The target is redox-active disulfide protein 2 from Bifidobacterium, and the binder is a 94-residue minibinder.

Target sequence: MGLFGTSTKKRDTGGNENARVQVMGTGCRKCHALYEAATEALGADQVDYVTDMARIAEAGVMTTPALVMDGTVVSAGKVLTADEIRTLIGERS

Starting binder sequence: SNVNALLIKPGVSREESMDFLLMNKRDLLKNGAMTPRVLKAVLKLFIRFARHFKDTSIFKKISKKDIEKMRKVAEKASPETKELFREFMRYVNQ

Co-folded model of the target and the binder:
Amino acid sequence: MGLFGTSTKKRDTGGNENARVQVMGTGCRKCHALYEAATEALGADQVDYVTDMARIAEAGVMTTPALVMDGTVVSAGKVLTADEIRTLIGERS
Amino acid sequence: SNVNALLIKPGVSREESMDFLLMNKRDLLKNGAMTPRVLKAVLKLFIRFARHFKDTSIFKKISKKDIEKMRKVAEKASPETKELFREFMRYVNQ
Repeated sequence: MGLFGTSTKKRDTGGNENARVQVMGTGCRKCHALYEAATEALGADQVDYVTDMARIAEAGVMTTPALVMDGTVVSAGKVLTADEIRTLIGERS
Repeated sequence: SNVNALLIKPGVSREESMDFLLMNKRDLLKNGAMTPRVLKAVLKLFIRFARHFKDTSIFKKISKKDIEKMRKVAEKASPETKELFREFMRYVNQ
């Protein structure tokens, strides 16, 4: 997904149930930057972008942007590069 | 396994986390989205904040109006969620 210059409520794509990771955020620039880095690292089909506040709370996220894998918050409050994400998740390809 | 290399500490201040939790709770209540299930998650977040940061001041920032809304939701919730609400109230009443 391209560059965003606006704060928006990104649609909860729920239908990306096969996604390995979720990027959770409020639609700010940092949140979109993390989403773009995650899709670069893993491919868009492996990343769900979640803006729903109920889902964010349920994931145990204490601040955004957050990177969540298998229900566990693995990074919060910062933007990671694609390389950092690959390292964190353990590259599998 | 290098478990320590996989542990990610938040790069966020206590204040930023506090502001997020208060905003998240307020938005959920305002939009009618705080179901019993969501309340359980929100309660866990507040308690975890207090334990992690050893800071209970966040509970002083929750309006009595919002506490009463949360109480009404808890009355219809699971026993586990009711117990979490009682623990939450112990912090509120300190």

The site on the target comprises a helix (M53, A54, I56, A57, E58), the loop from G60 to T64, a strand from V73 to A76, and the loop residues T26, G77 and K78. All structures here are computed, and every effect on binding is a judgement drawn from a model's assessment of the interface, with nothing measured.

Each design makes one mutation in the binder and is compared with the reference, the best design up to that point. The starting sequence is the first reference.

Binder V12 lies in a loop and rests against target T63. Rate V12N: helps, hurts, or neutral?

Prediction: Neutral. The asparagine hydrogen-bonds to target T63 and touches G77. Trading a nonpolar contact for a polar one appears to be an even exchange, and the reference keeps valine.

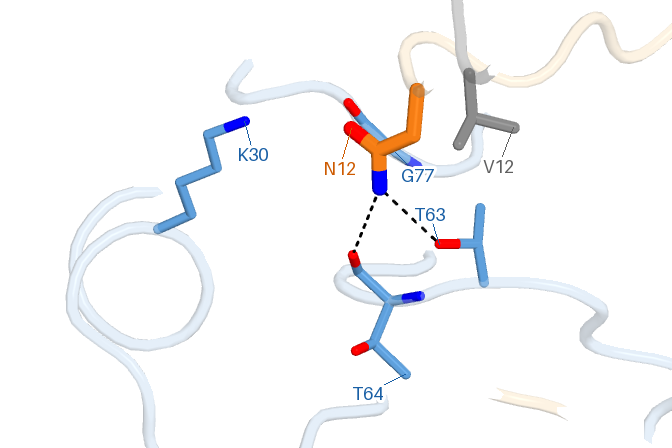
V12N, with the old side chain in gray, the new one in orange, and target K30, T63, T64 and G77 in blue. These views use one predicted model apiece and draw its polar contacts as dashes; the description keeps to bonds found in a majority of the models.

Binder F20, on helix 2, nestles among target I56, M62, T63 and T64. Is binding increased, decreased, or unchanged by F20W?

Prediction: Greatly decreased. The model cannot place this binder with confidence, so no new contacts can be trusted. The hollow probably fits a phenyl ring closely and cannot accommodate the larger indole.

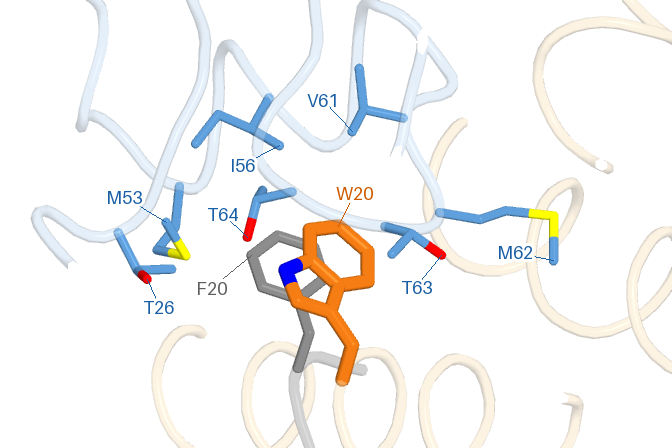
F20W among target I56, V61, M62, T63 and T64.

F20M puts a flexible, nonpolar chain in place of that same ring. Can you tell whether it makes this a weaker binder?

Prediction: Yes, a far weaker binder. Again no reliable pose emerges. Hydrophobicity alone seems insufficient, since methionine lacks the flat, rigid shape of phenylalanine.

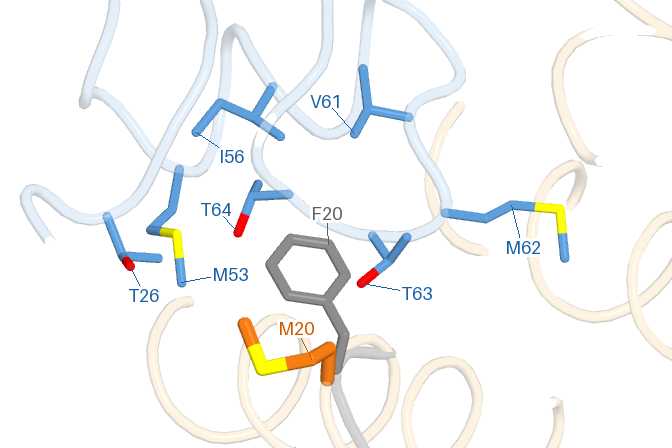
F20M laid onto the earlier pose, with target I56 and V61 to T64.

Binder L6, on helix 1, only grazes target L88. How would you characterise the impact of L6Q on the bound state?

Prediction: The bound state is stabilised, and L6Q joins the reference. The glutamine just brushes target V73, while binder F53 loses its contact with target M62. These contacts do not explain the gain.

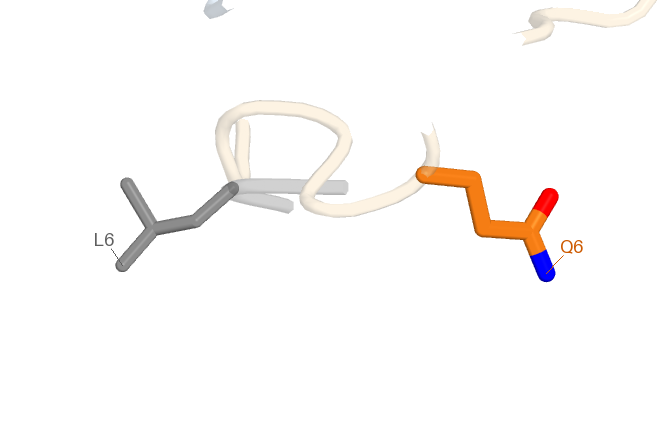
L6Q, with the old binder laid onto the new pose and no target residue near enough to draw.

Q6A trims that glutamine, with its slight contact to target V73, to a methyl group. What is your verdict: tighter, looser, or the same binding?

Prediction: About the same, so Q6 stays. Alanine makes no lasting target contact. Since it serves as well as glutamine, the earlier gain may owe more to removing leucine than to adding an amide.

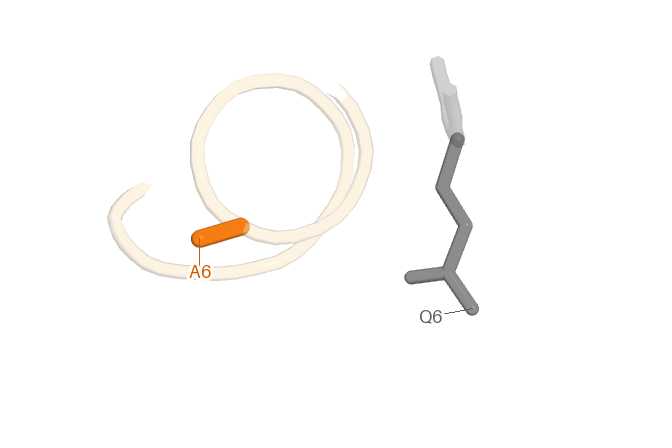
Q6A, with the old binder overlaid on the new pose and no target residue in range.

Binder L28, on helix 2, lies against M53 and A54 of the target helix. Rate L28H: helps, hurts, or neutral?

Prediction: Hurts badly. Histidine reaches the same two residues, but the binder shifts and its H52 meets target M62. A polar ring is probably a poor partner for this nonpolar patch, even though contact is preserved.

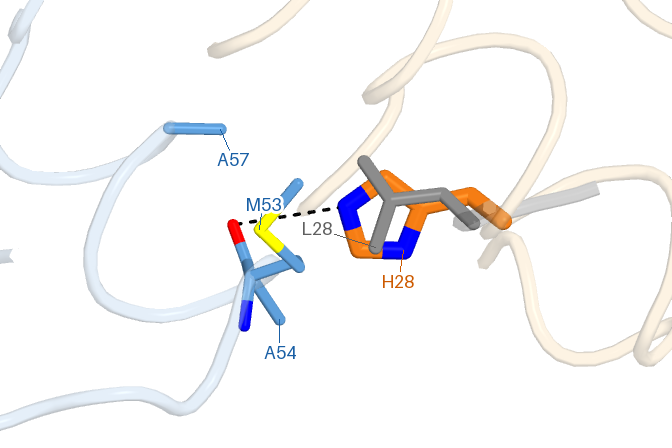
L28H beside target M53, A54 and A57.

Binder L7, on helix 1, makes only glancing contact with target V73. Would you classify binding after L7P as increased, decreased, or unchanged?

Prediction: Essentially unchanged, and L7 is retained. Proline has no persistent contact with the target. It often disrupts helices, so the result suggests that the interface depends little on this part of helix 1.

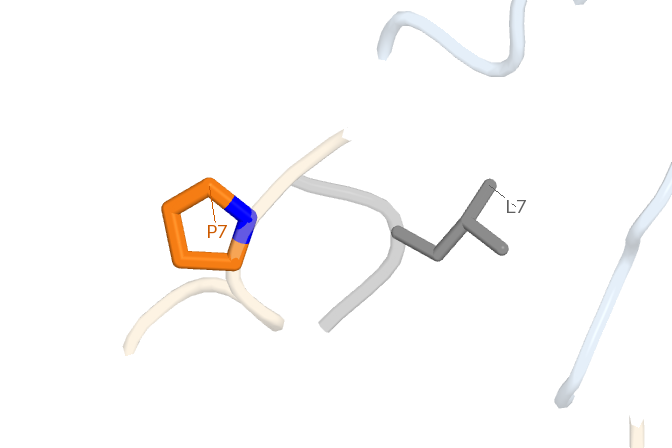
L7P, with the old binder set on the new pose and no target residue close by.

Binder R48, on helix 3, leans on target M62 in the reference. Might R48W make this a weaker binder?

Prediction: Yes, much weaker. Tryptophan still touches target M62, but binder S17 loses its hydrogen bond to that residue's backbone. Binder M23 also parts from target M53, and binder A41 from target A57. The rigid ring likely disturbs the seating of both helices, whereas arginine can bend aside.

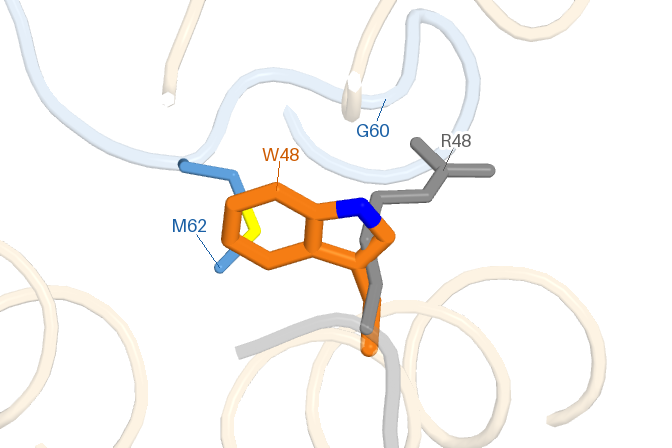
R48W next to target G60 and M62.

Binder M23, on helix 2, sits against target M53. How does M23D affect the bound state?

Prediction: The bound state is destabilised. Aspartate holds no regular contact with the target. Short and charged, it presumably cannot replace the nonpolar packing between two methionines.

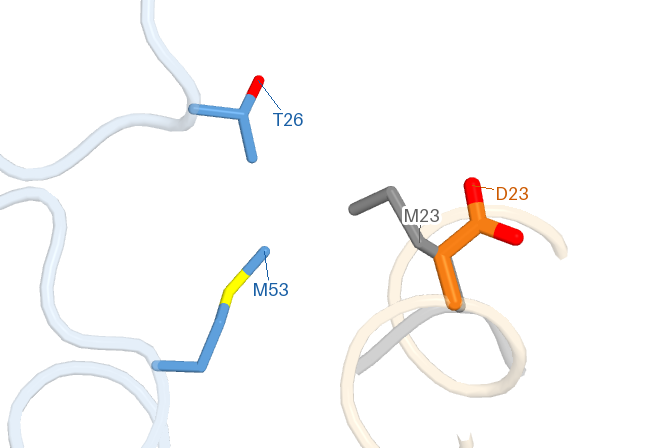
M23D with target T26 and M53.

Binder L45, on helix 3, covers target A57 and G60, where the helix gives way to the loop. Your verdict on L45N: tighter, looser, or the same?

Prediction: Tighter, and L45N is carried forward alongside L6Q. The pose adjusts, with asparagine hydrogen-bonding to the backbone of target A57 while still touching G60. Backbone carbonyls at the end of a helix often lack partners, which may be why a small hydrogen-bond donor suits this spot.

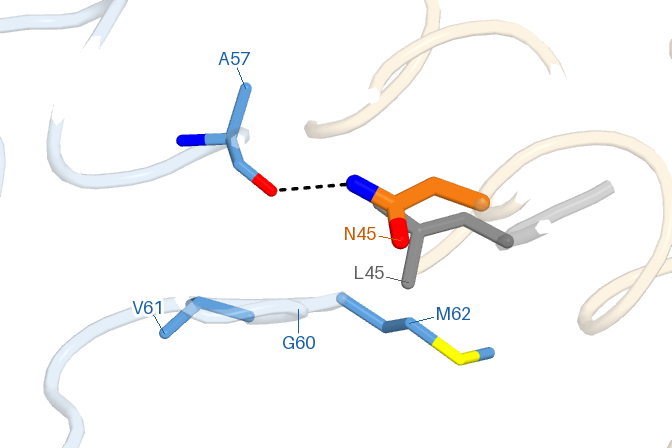
L45N near target A57, G60, V61 and M62.

In this reference, binder S17 on helix 2 only skims target M62 and T63. Rate S17L: helps, hurts, or neutral?

Prediction: Hurts severely. Leucine presses on target M62 and the binder moves. Its Q6 now touches target V61 and hydrogen-bonds to the backbone of G60 and M62, but its A41 leaves target A57. Leucine is probably too bulky here, forcing a poorer fit that the added bonds do not repay.

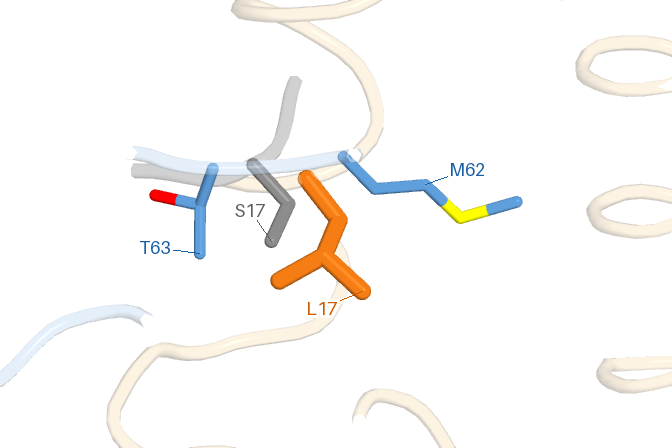
S17L alongside target M62 and T63.

Binder N4, on helix 1, has no consistent partner on the target. Does N4H leave binding increased, decreased, or unchanged?

Prediction: About unchanged, so N4 remains. Histidine settles against target V74 as the pose shifts, but this peripheral contact apparently adds little.

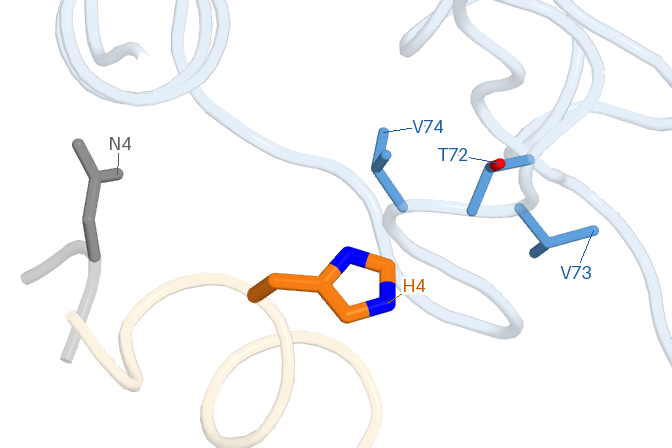
N4H with target T72, V73 and V74, the old binder laid onto the new pose.

Binder G11, in a loop, lightly touches target G77. Could you say whether G11M weakens binding?

Prediction: Not weaker, just about equivalent, and glycine stays. Methionine finds no stable target contact, and binder F49 comes away from target M62. The added side chain may simply face solvent.

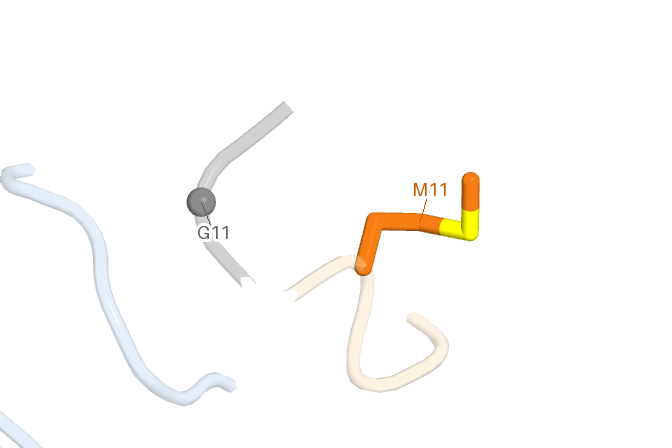
G11M, with the old binder placed on the new pose and no target residue within drawing range.

Binder A41, on helix 3, fits against target A57 and E58. How would you describe the impact of A41D on the bound state?

Prediction: The bound state is strongly destabilised. The binder takes a different pose, in which aspartate touches target T51 and D52 and hydrogen-bonds to their backbone, close to the like charge of D52. The original seat probably has no room for a larger, negative side chain beside target E58.

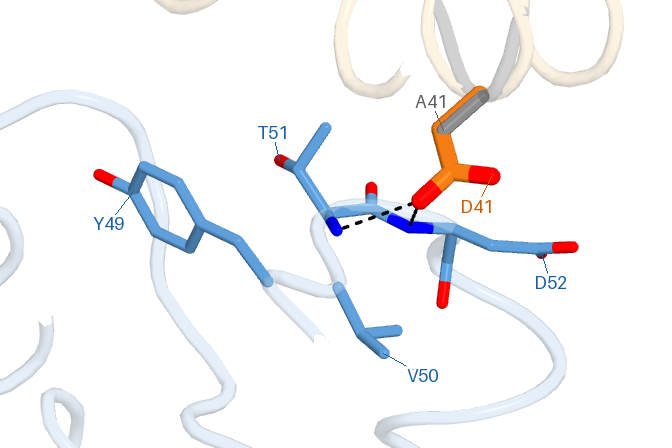
A41D with target Y49, V50, T51 and D52, the old binder laid onto the new pose.

Binder L21, on helix 2, packs against target M62. What is the verdict on L21R: tighter, looser, or the same?

Prediction: Far looser. Arginine keeps no hold on the target, and the pose slips. Binder D19 gains packing and a backbone hydrogen bond with target T63, and binder M23 reaches target M62, but binder F20 loses target I56, T63 and T64. A charge in this nonpolar cluster likely unseats the neighbouring ring.

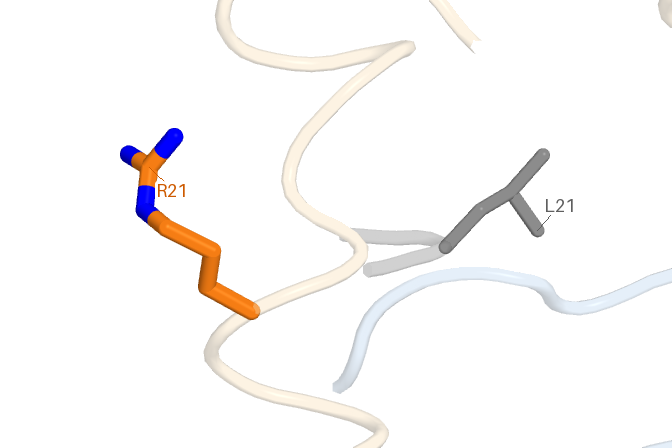
L21R, with the old binder superposed on the new pose and no target residue close enough to show.

Binder F20 contacts target I56 and the whole stretch from V61 to T64 in the current reference. Rate F20K: helps, hurts, or neutral?

Prediction: Hurts greatly. The model finds no dependable placement for the binder. Lysine would bury a charge as well as remove the ring. Together with the tryptophan and methionine results, this suggests a site specific for the size and shape of phenylalanine.

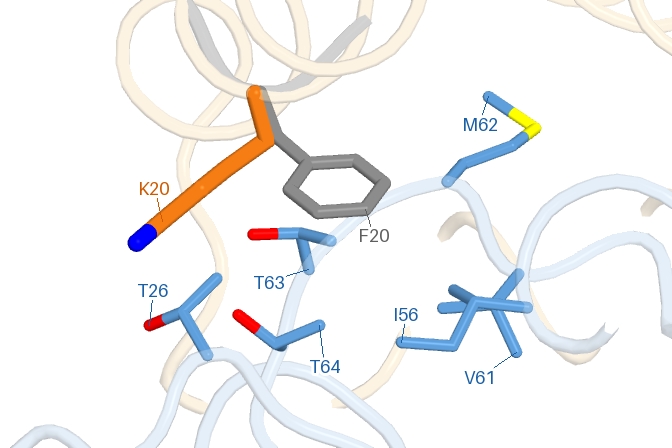
F20K laid onto the earlier pose, with target T26, I56 and V61 to T64.

Binder K9, in the loop after helix 1, makes no sustained target contact. How would you classify binding after K9P: increased, decreased, or unchanged?

Prediction: Increased, and K9P enters the reference. The pose shifts, proline lies along target V73, V74 and S75, and binder S17 closes onto target M62. The compact ring probably suits the strand's surface, and it may also stiffen the loop in a useful shape.

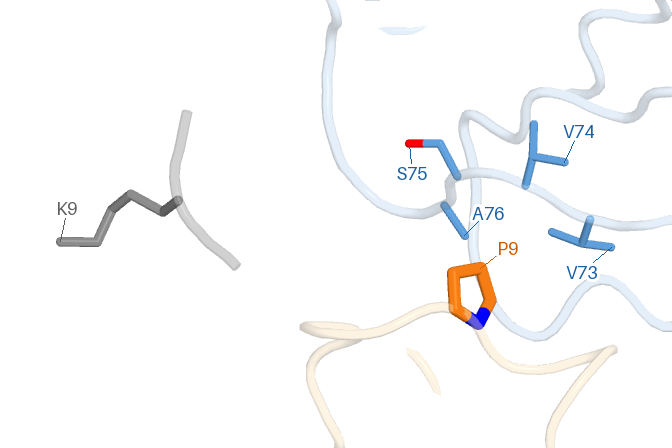
K9P with target V73 to A76, the old binder laid onto the new pose.

Binder S17 now rests on target M62, and S17A removes its hydroxyl. Does that make a weaker binder?

Prediction: Not weaker, roughly equivalent, so serine is kept. Alanine still touches target M62, as binder R48 now does, while binder F20 loses target V61. Set beside S17L, this suggests that small size matters more here than the hydroxyl.

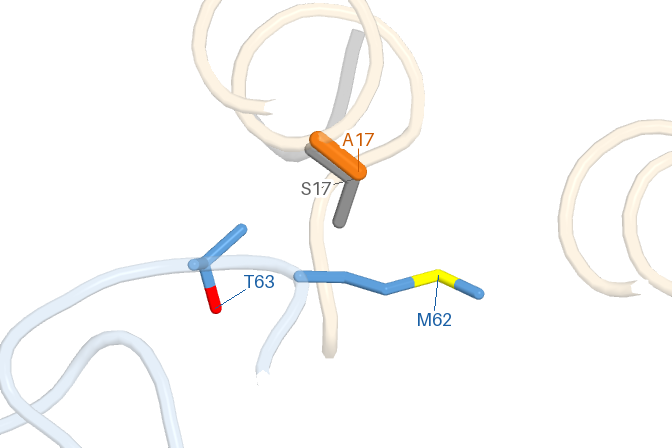
S17A beside target M62 and T63.

The best design overall is L6Q/K9P/L45N. It ranks far above the start in predicted binding, and its interface is modelled with confidence.

Final binder sequence: SNVNAQLIPPGVSREESMDFLLMNKRDLLKNGAMTPRVLKAVLKNFIRFARHFKDTSIFKKISKKDIEKMRKVAEKASPETKELFREFMRYVNQ

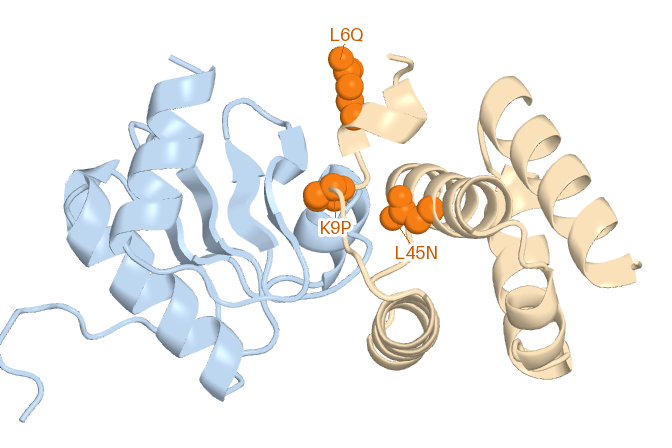
The final complex, with the target in pale blue, the binder in pale orange, and the side chains of L6Q/K9P/L45N as orange spheres.

Against this target, the predictions favor a nonpolar core supplied mainly by binder helix 2. It needs phenylalanine at position 20 against target I56 and V61 to T64, and leucine at 21 against target M62, which binder I8 and F49 also touch. Nonpolar side chains at binder positions 23 and 28 cover target M53 and A54. Close approaches call for small residues in the binder: serine or alanine at 17, and alanine at 41.

Around that core, the predictions favor binder N45 for its hydrogen bond to the backbone of target A57, binder P9 against the target strand, and glutamine or alanine over leucine at position 6. The final model also has binder N24 bonded to the backbone of target M53 and binder R37 in a salt bridge with target E58, though neither position is tested. The mutations tried at binder positions 4, 7, 11 and 12 make little predicted difference. The changes to avoid are replacing F20, adding bulk at 17 or a large rigid ring at 48, placing charge at 21, 23 or 41, and putting a polar ring at 28.